The starting design is a nanobody against a thioredoxin domain-containing protein from Clonostachys.

Target sequence: MPVRNITSEDAFDNLLVENRVAVIEFYSSTSGSCRAIASVFAHCSDWEKFHAVSFFRVDAGELPQLSEHRGVTAMPTFQLYVGGDKVDEIKGSNQTALVGLIEAVL

Starting nanobody: QVQLVESGGGLVQAGGSLRLSCAVSGRTDSVRVNGWFRQAPGKEREFVAGILRFNGKTYVADSAKGRFTISRDNAKNSVYLQMDSLKPEDTALYYCAAAPKYRFGGVYSEEDYDYWGQGTQVTVSS

This is the structural model for those sequences.
């Protein structure tokens, strides 16, 4: 499943209701760390073992109030939501930590 | 590969307080959710409180809100349940539970947890 871009607070609220398990990348287009891990995140979204997980991304520069309200303090930040609740997160571009975050729901 | 041992139970008068402890050993860094459940004689085991490792967010059953507080000390690998304003209805065997993974429904069901202690008895007299 391709990674879906979230461009409004309403769309963000909807994804939490509509998706049982969601992983959300908060990124900045000006961050080298975000560029380094973006292909890993996209690759994860295409893995068969993660087929039940929905993958989303938010440009924190375009939605700064949403990002602040969701506790984003570093770029990139990846947050895991189960049943609409944030249950885990990682900060930074660590590939192994990202895969481990998603595997926590398997 | 995670072991849980509860302690701190006992007999207490209604209106009193107790603090339960749960010592967590084994692969303690793999635990992502801790919980407390209780079972009164002849009843099913029910959720009391839960806590997420990631940010310390807590969940408390409606029957215990305002009276019971769950907490976690990562340095000591221990989970606590502070029980205040105890009622005879709180009399039960209290179990500590742990999960290395997140499951549908979050923290509220027995099926969300993999590891269980043997329980500590709390008896509240009127």
């Amino acid at each position: 499943m391709p990674v879906r871009n979230i461009t409004s607070e309403d769309a963000f609220d909807n994804l939490l209701v509509e998706n049982r398990v969601a992983v959300i990348e908060f990124y900045s287009s000006t961050s080298g760390s975000c560029r380094a891990i973006a292909s890993v995140f996209a690759h994860c979204s295409d893995w068969e073992k993660f087929h039940a997980v929905s993958f989303f991304r938010v440009d924190a520069g375009e939605l700064p109030q949403l990002s602040e309200h969701r506790g984003v303090t570093a770029m990139p930040t990846f947050q895991l939501y189960v049943g609409g609740d944030k249950v885990d997160e990682i900060k930074g571009s660590n590939q192994t930590a990202l895969v481990g975050l998603i595997e926590a729901v398997l | 590969q995670v072991q849980l041992v509860e302690s701190g139970g006992g007999l207490v008068q209604a209106g009193g307080s107790l603090r339960l402890s749960c010592a967590v050993s084994g692969r303690t860094d793999s635990v992502r959710v801790n919980g407390w459940f209780r079972q009164a004689p002849g009843k099913e085991r029910e959720f009391v409180a839960g806590i997420l490792r990631f940010n310390g967010k807590t969940y408390v059953a409606d029957s215990a809100k305002g009276r019971f507080t769950i907490s976690r000390d990562n340095a000591k690998n221990s989970v606590y349940l502070q029980m205040d304003s105890l009622k005879p209805e709180d009399t039960a065997l209290y179990y500590c539970a742990a999960a290395p993974k997140y499951r549908f429904g979050g923290v509220y069901s027995e099926e969300d947890y993999d590891y269980w202690g043997q329980g500590t008895q709390v008896t509240v007299s009127s």

Every structure and binding effect here is computed, not measured. Numbering is sequential along each chain and follows no antibody scheme.

The binder's CDR2 lies on a target strand: Leu52 touches Val87, Phe54 covers Lys86 through Glu89, and Lys57 pairs with Asp85. From CDR1, Arg32 reaches target Asp88 and the helix residue Ala104. In CDR3, Lys101 also touches target Ala104, Tyr102 spans strand and helix, and Phe104 rests against Arg20 in a target loop.

Binder Tyr102 touches target Leu80, Val87, Asp88 and Ala104, hydrogen bonding to Asp88 and the backbones of Val87 and Ala104. What does Y102V do?

Prediction: The change impairs binding, and the model finds no convincing placement for the nanobody. Valine may be too short to fill the space tyrosine leaves.

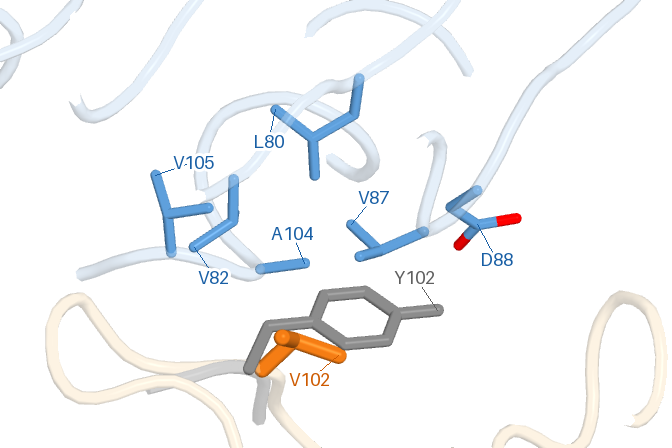
Y102V, with the old side chain gray, the new one orange and target residues, including Val87, Asp88 and Ala104, blue. The close-ups each come from a single predicted structure, whose polar contacts are dashed; a bond that most other predictions lack is treated as absent in the text.

What if Y102W puts a larger ring into the same space between target strand and helix?

Prediction: This mutant is less likely to bind than the start, by the model. No reliable complex emerges, perhaps because the bulky indole fits poorly.

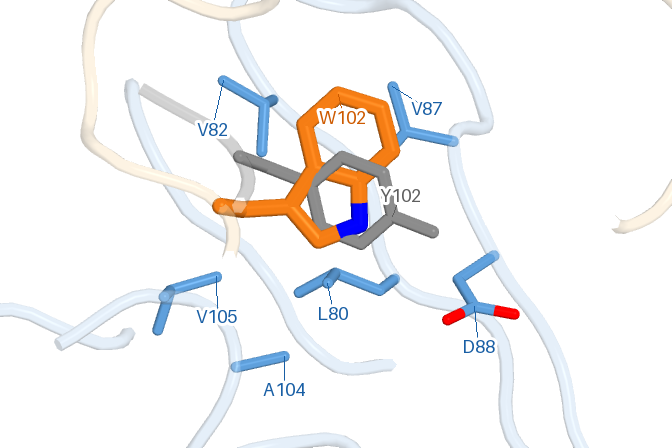
Y102W beside target Leu80, Val87, Asp88 and Ala104.

Binder Arg32 forms a salt bridge with target Asp88 and leans on Ala104. How does R32K compare with the start?

Prediction: Binding is expected to suffer, and the binder's position becomes uncertain. Lysine keeps the charge, so arginine's reach or its flat, hydrogen-bonding guanidinium group probably matters.

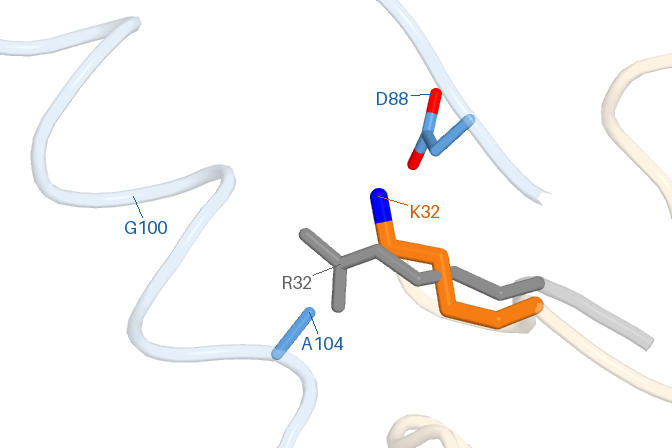
R32K near target Asp88, Gly100 and Ala104.

Binder Lys57 pairs with target Asp85, while Tyr102 bonds to Val87, Asp88 and Ala104. What follows from K57Y+Y102L?

Prediction: The pair is predicted to impair binding and gives no dependable structure, so the start remains the best design so far. Losing either the charge or the tyrosine contacts could be responsible.

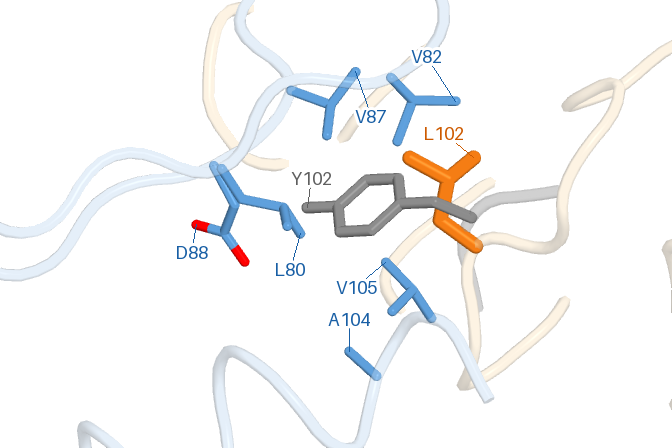
Y102L among target Leu80, Val87, Asp88 and Ala104.

Binder Tyr59, in CDR2, only grazes target Asp85. What is the effect of Y59D?

Prediction: Modelled binding improves, making this the best design so far. Asp59 has no lasting target contact, but binder Asn55 gains a hydrogen bond to the target's Lys86 backbone, and binder Phe104 reaches Val82. The benefit seems indirect, possibly a small shift in how the loops sit.

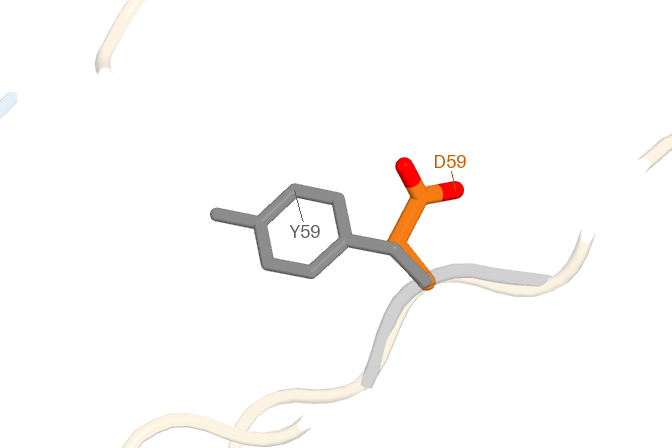
Y59D, with the old binder laid onto the new pose and no target residue near enough to draw.

With Asp59 in place, binder Tyr102 still touches target Leu80, Val87, Asp88 and Ala104. How does Y102I fare?

Prediction: The mutant is about as likely to bind, by the model, and is not kept. Ile102 retains only the packing against target Val87 and the backbone bond with Ala104, so tyrosine's other contacts appear dispensable here. Isoleucine may fit better than valine, tryptophan or leucine, although those were tried without Asp59.

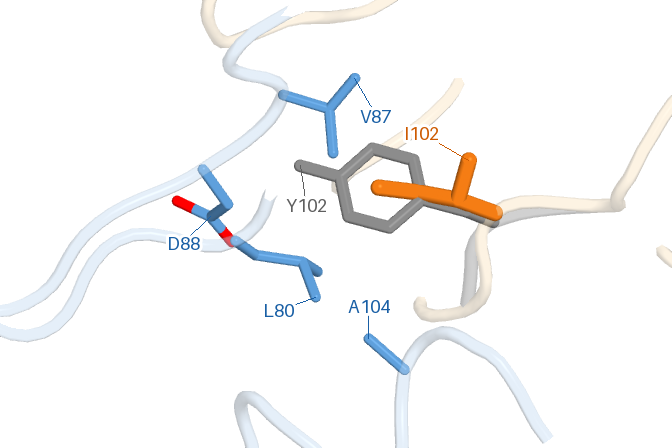
Y102I against target Leu80, Val87, Asp88 and Ala104.

Binder Phe104 touches target Val82, and its backbone bonds to Arg20. What happens when it changes along with Tyr102, in Y102I+F104P?

Prediction: Together they are predicted to improve binding, and both are carried forward. Ile102 behaves as before, while Pro104 nestles against target Arg20 and Val21. Since Y102I alone is neutral, proline likely supplies the gain in this setting, perhaps by stiffening CDR3 in a suitable shape.

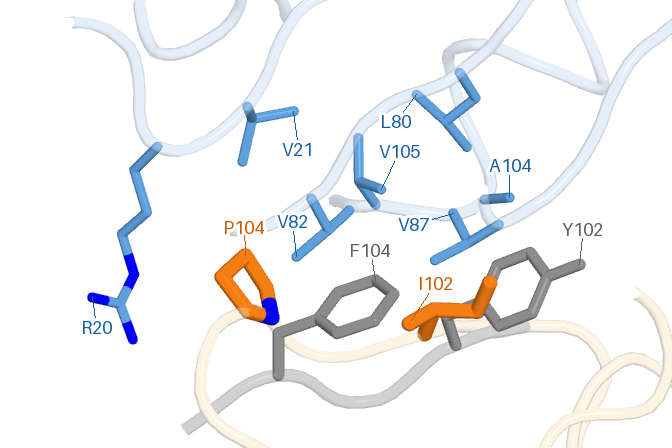
Y102I+F104P with target Arg20, Val21, Val82 and Val87.

Binder Gly106, in CDR3, has no regular partner on the target. What does G106E bring?

Prediction: Computed binding is essentially unchanged, and the change is set aside. Binder Pro104 picks up target Val82, but the glutamate finds no stable contact, which may explain why its charge adds nothing.

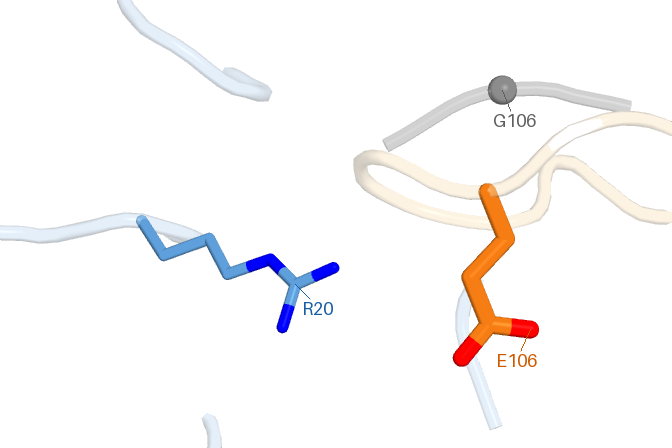
G106E near target Arg20.

The neighboring binder residue, Gly105, just brushes target Arg20. What about replacing both glycines, in G105D+G106E?

Prediction: By the model, this mutant is more likely to bind, and it becomes the best design so far. Glu106 forms a salt bridge with target Arg20 and touches Val82, though it lies near the like-charged Asp85. The backbones of binder Asp105 and Pro104 bond to Arg20, the latter in place of packing against it. As G106E alone is neutral, Asp105 may shape the loop so that the glutamate can engage.

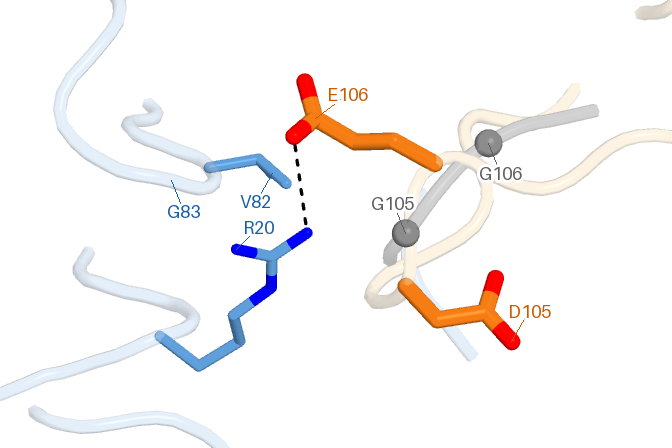
G105D+G106E beside target Arg20, Val82 and Gly83.

Binder Phe54 covers target Lys86 through Glu89, and binder Arg103, in CDR3, skims Val82. How does F54W+R103T compare?

Prediction: Binding is predicted to be greatly impaired, and neither change is kept. Trp54 covers the same residues, Thr103 has no firm contact, and binder Glu106 moves away from target Val82 and Asp85. These modest differences do not explain so large a drop.

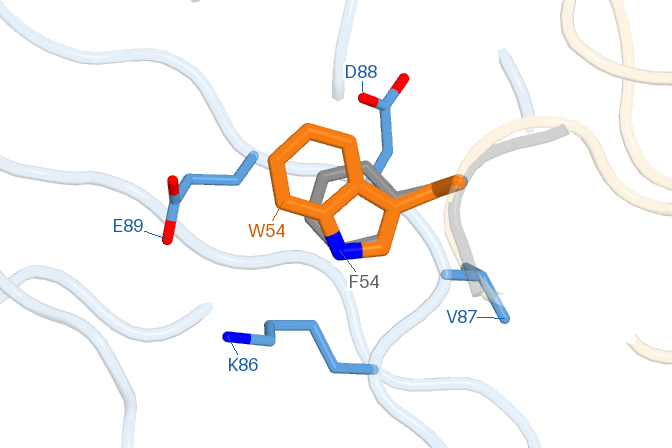
F54W over target Lys86, Val87, Asp88 and Glu89.

Binder Lys101 rests on target Ala104, and Phe54 on the strand. What results from F54L+K101Y?

Prediction: The model makes this mutant far less likely to bind and cannot place it reliably, so it is dropped. Leucine may cover the strand less well than a flat ring, or tyrosine may crowd the helix.

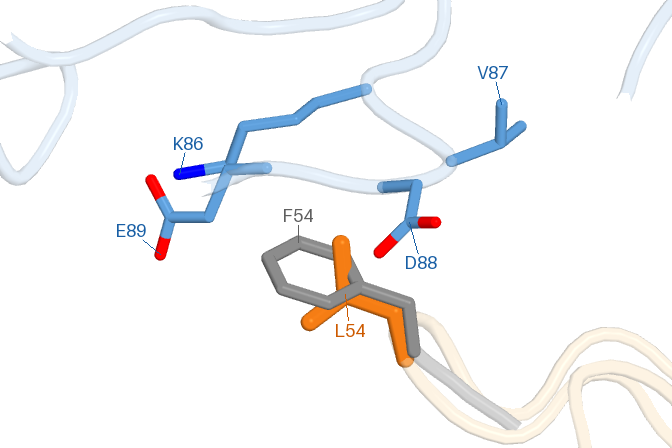
F54L by the target strand from Lys86 to Glu89.

Binder Arg32 and Lys57 pair with target Asp88 and Asp85, respectively. What does R32M+K57Q do?

Prediction: It severely impairs modelled binding, yields no trustworthy complex and is discarded. Neutral side chains cannot form either salt bridge, a plausible cause, though the share of each is unknown.

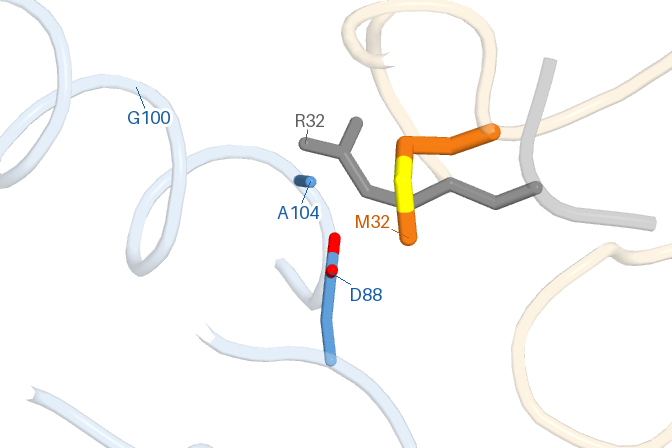
R32M near target Asp88, Gly100 and Ala104.

Binder Lys57 pairs with target Asp85, and the backbone of binder Asp105 bonds to Arg20. How does K57R+D105G turn out?

Prediction: Binding becomes much less likely, by the model, and the best design so far stands. Arg57 keeps the salt bridge, but Gly105 hardly reaches target Arg20, and binder Glu106 leaves Val82. A looser CDR3 is a reasonable suspect, although K57R may contribute.

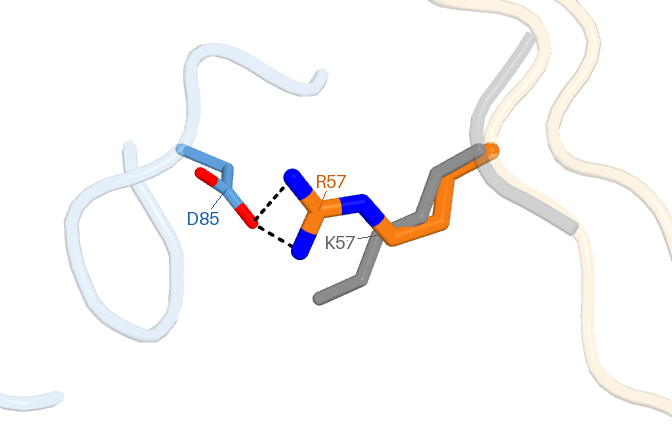
K57R facing target Asp85.

Binder Lys101 and Ile102 contact target Ala104, with Ile102 also on Val87; Pro104 meets Arg20 and Val21, and Glu106 meets Arg20 and Val82. What comes of K101R+I102Y+P104F+E106H?

Prediction: The set is predicted to impair binding sharply and is not adopted. Arg101 still touches target Ala104, Tyr102 bonds to Asp88, and Phe104 lies on Val82 and Val87, but His106 loses the Arg20 salt bridge. Elsewhere, binder Asn55 and Lys57 lose their bonds to the strand, while Arg53 gains target Asp88 and Arg103 the target's Leu106 backbone. The interface seems to rearrange at a net cost that no single change can be blamed for.

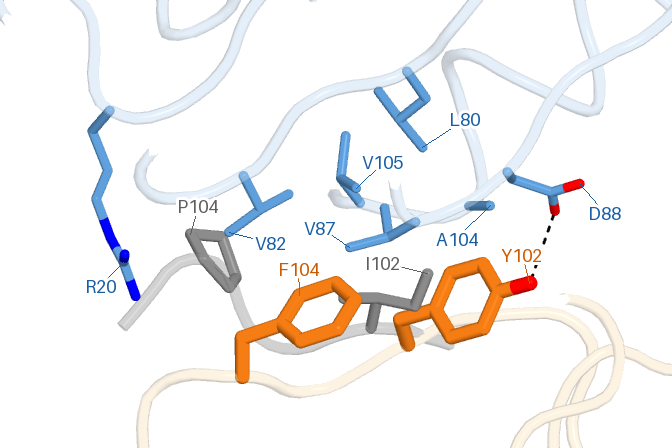
I102Y+P104F among target Arg20, Val82, Val87, Asp88 and Ala104.

Binder Pro104 and Asp105 hold target Arg20 through their backbones, and Pro104 touches Val21. What is the effect of P104F+D105G?

Prediction: This mutant is far less likely to bind, by the model, and is left behind. Phe104 touches target Val21, Val82 and Val105, but Gly105 only grazes Arg20, and binder Glu106 slips off Val82. Extra hydrophobic contact apparently cannot make up for a less constrained loop.

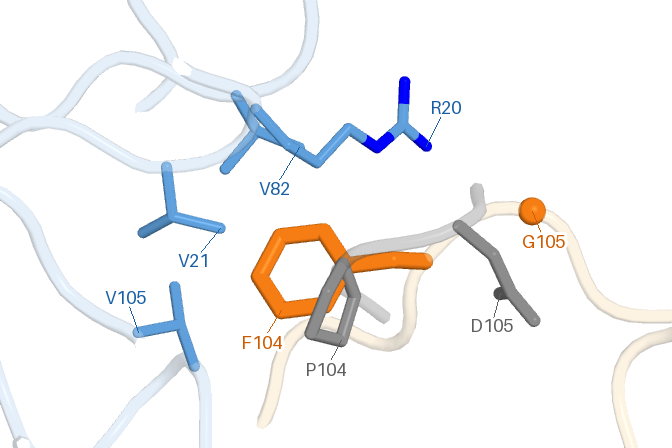
P104F+D105G with target Arg20, Val21, Val82 and Val105.

What if only binder Pro104, next to target Arg20 and Val21, is replaced, in P104V?

Prediction: Modelled binding is impaired, so proline stays. Val104 packs against target Arg20, Val21 and Val105, but its backbone bond to Arg20 is gone, as is binder Glu106's contact with Val82. This suggests that proline contributes backbone shape as well as nonpolar surface.

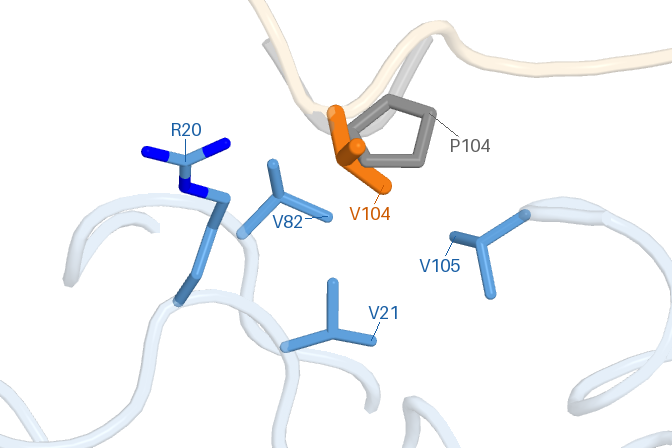
P104V beside target Arg20, Val21, Val82 and Val105.

Binder Asp29 and Val31 in CDR1, Asp59 in CDR2 and Tyr113 in CDR3 all lack persistent target contacts. How does D29S+V31I+D59Y+Y113F fare?

Prediction: The combination is predicted to improve binding and is kept. None of the new residues engages the target steadily, so contacts do not explain the gain. The return of Tyr59 suggests that aspartate is not needed there in this setting.

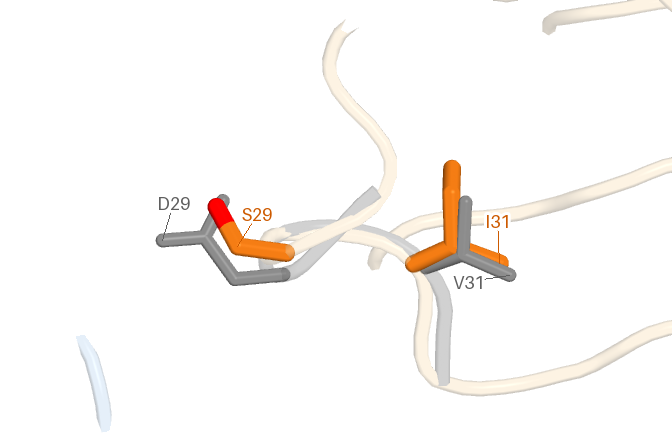
D29S+V31I, with no target residue close enough to draw.

That mutant is the best design overall and, by the model, far more likely to bind than the start. It carries D29S+V31I+Y102I+F104P+G105D+G106E+Y113F.

Final nanobody: QVQLVESGGGLVQAGGSLRLSCAVSGRTSSIRVNGWFRQAPGKEREFVAGILRFNGKTYVADSAKGRFTISRDNAKNSVYLQMDSLKPEDTALYYCAAAPKIRPDEVYSEEDFDYWGQGTQVTVSS

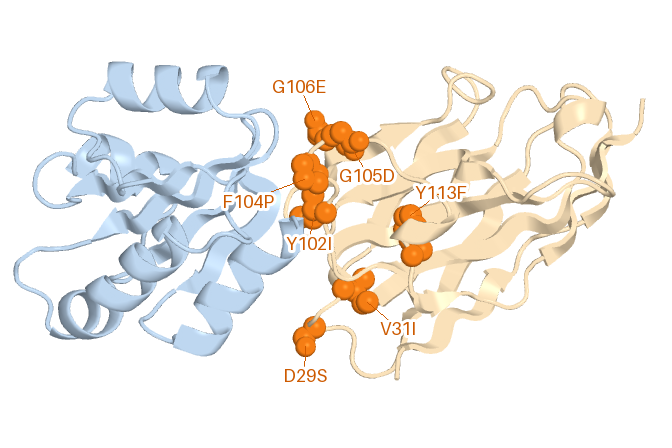
The final complex, with the target pale blue, the binder pale orange and side chains that differ from the start as orange spheres.

The predictions favor a binder that complements the target's acidic strand with arginine at 32 for Asp88 and lysine at 57 for Asp85. Between them, binder Phe54 and Leu52 provide nonpolar cover around Val87, and Asn55 bonds to the Lys86 backbone. Binder position 102 should pack against Val87 while keeping its backbone bond to target Ala104, as isoleucine and tyrosine can, with Lys101 resting on the same helix. Around target Arg20, the favored CDR3 has proline at 104, aspartate at 105 and glutamate at 106, offering backbone hydrogen bonding and a negative charge from a probably firmer loop.

The predictions disfavor lysine at 32, neutralizing both 32 and 57, valine or tryptophan at 102, and replacing Pro104. Changing Phe54 or restoring Gly105 also looks costly, though that evidence comes only from combined changes.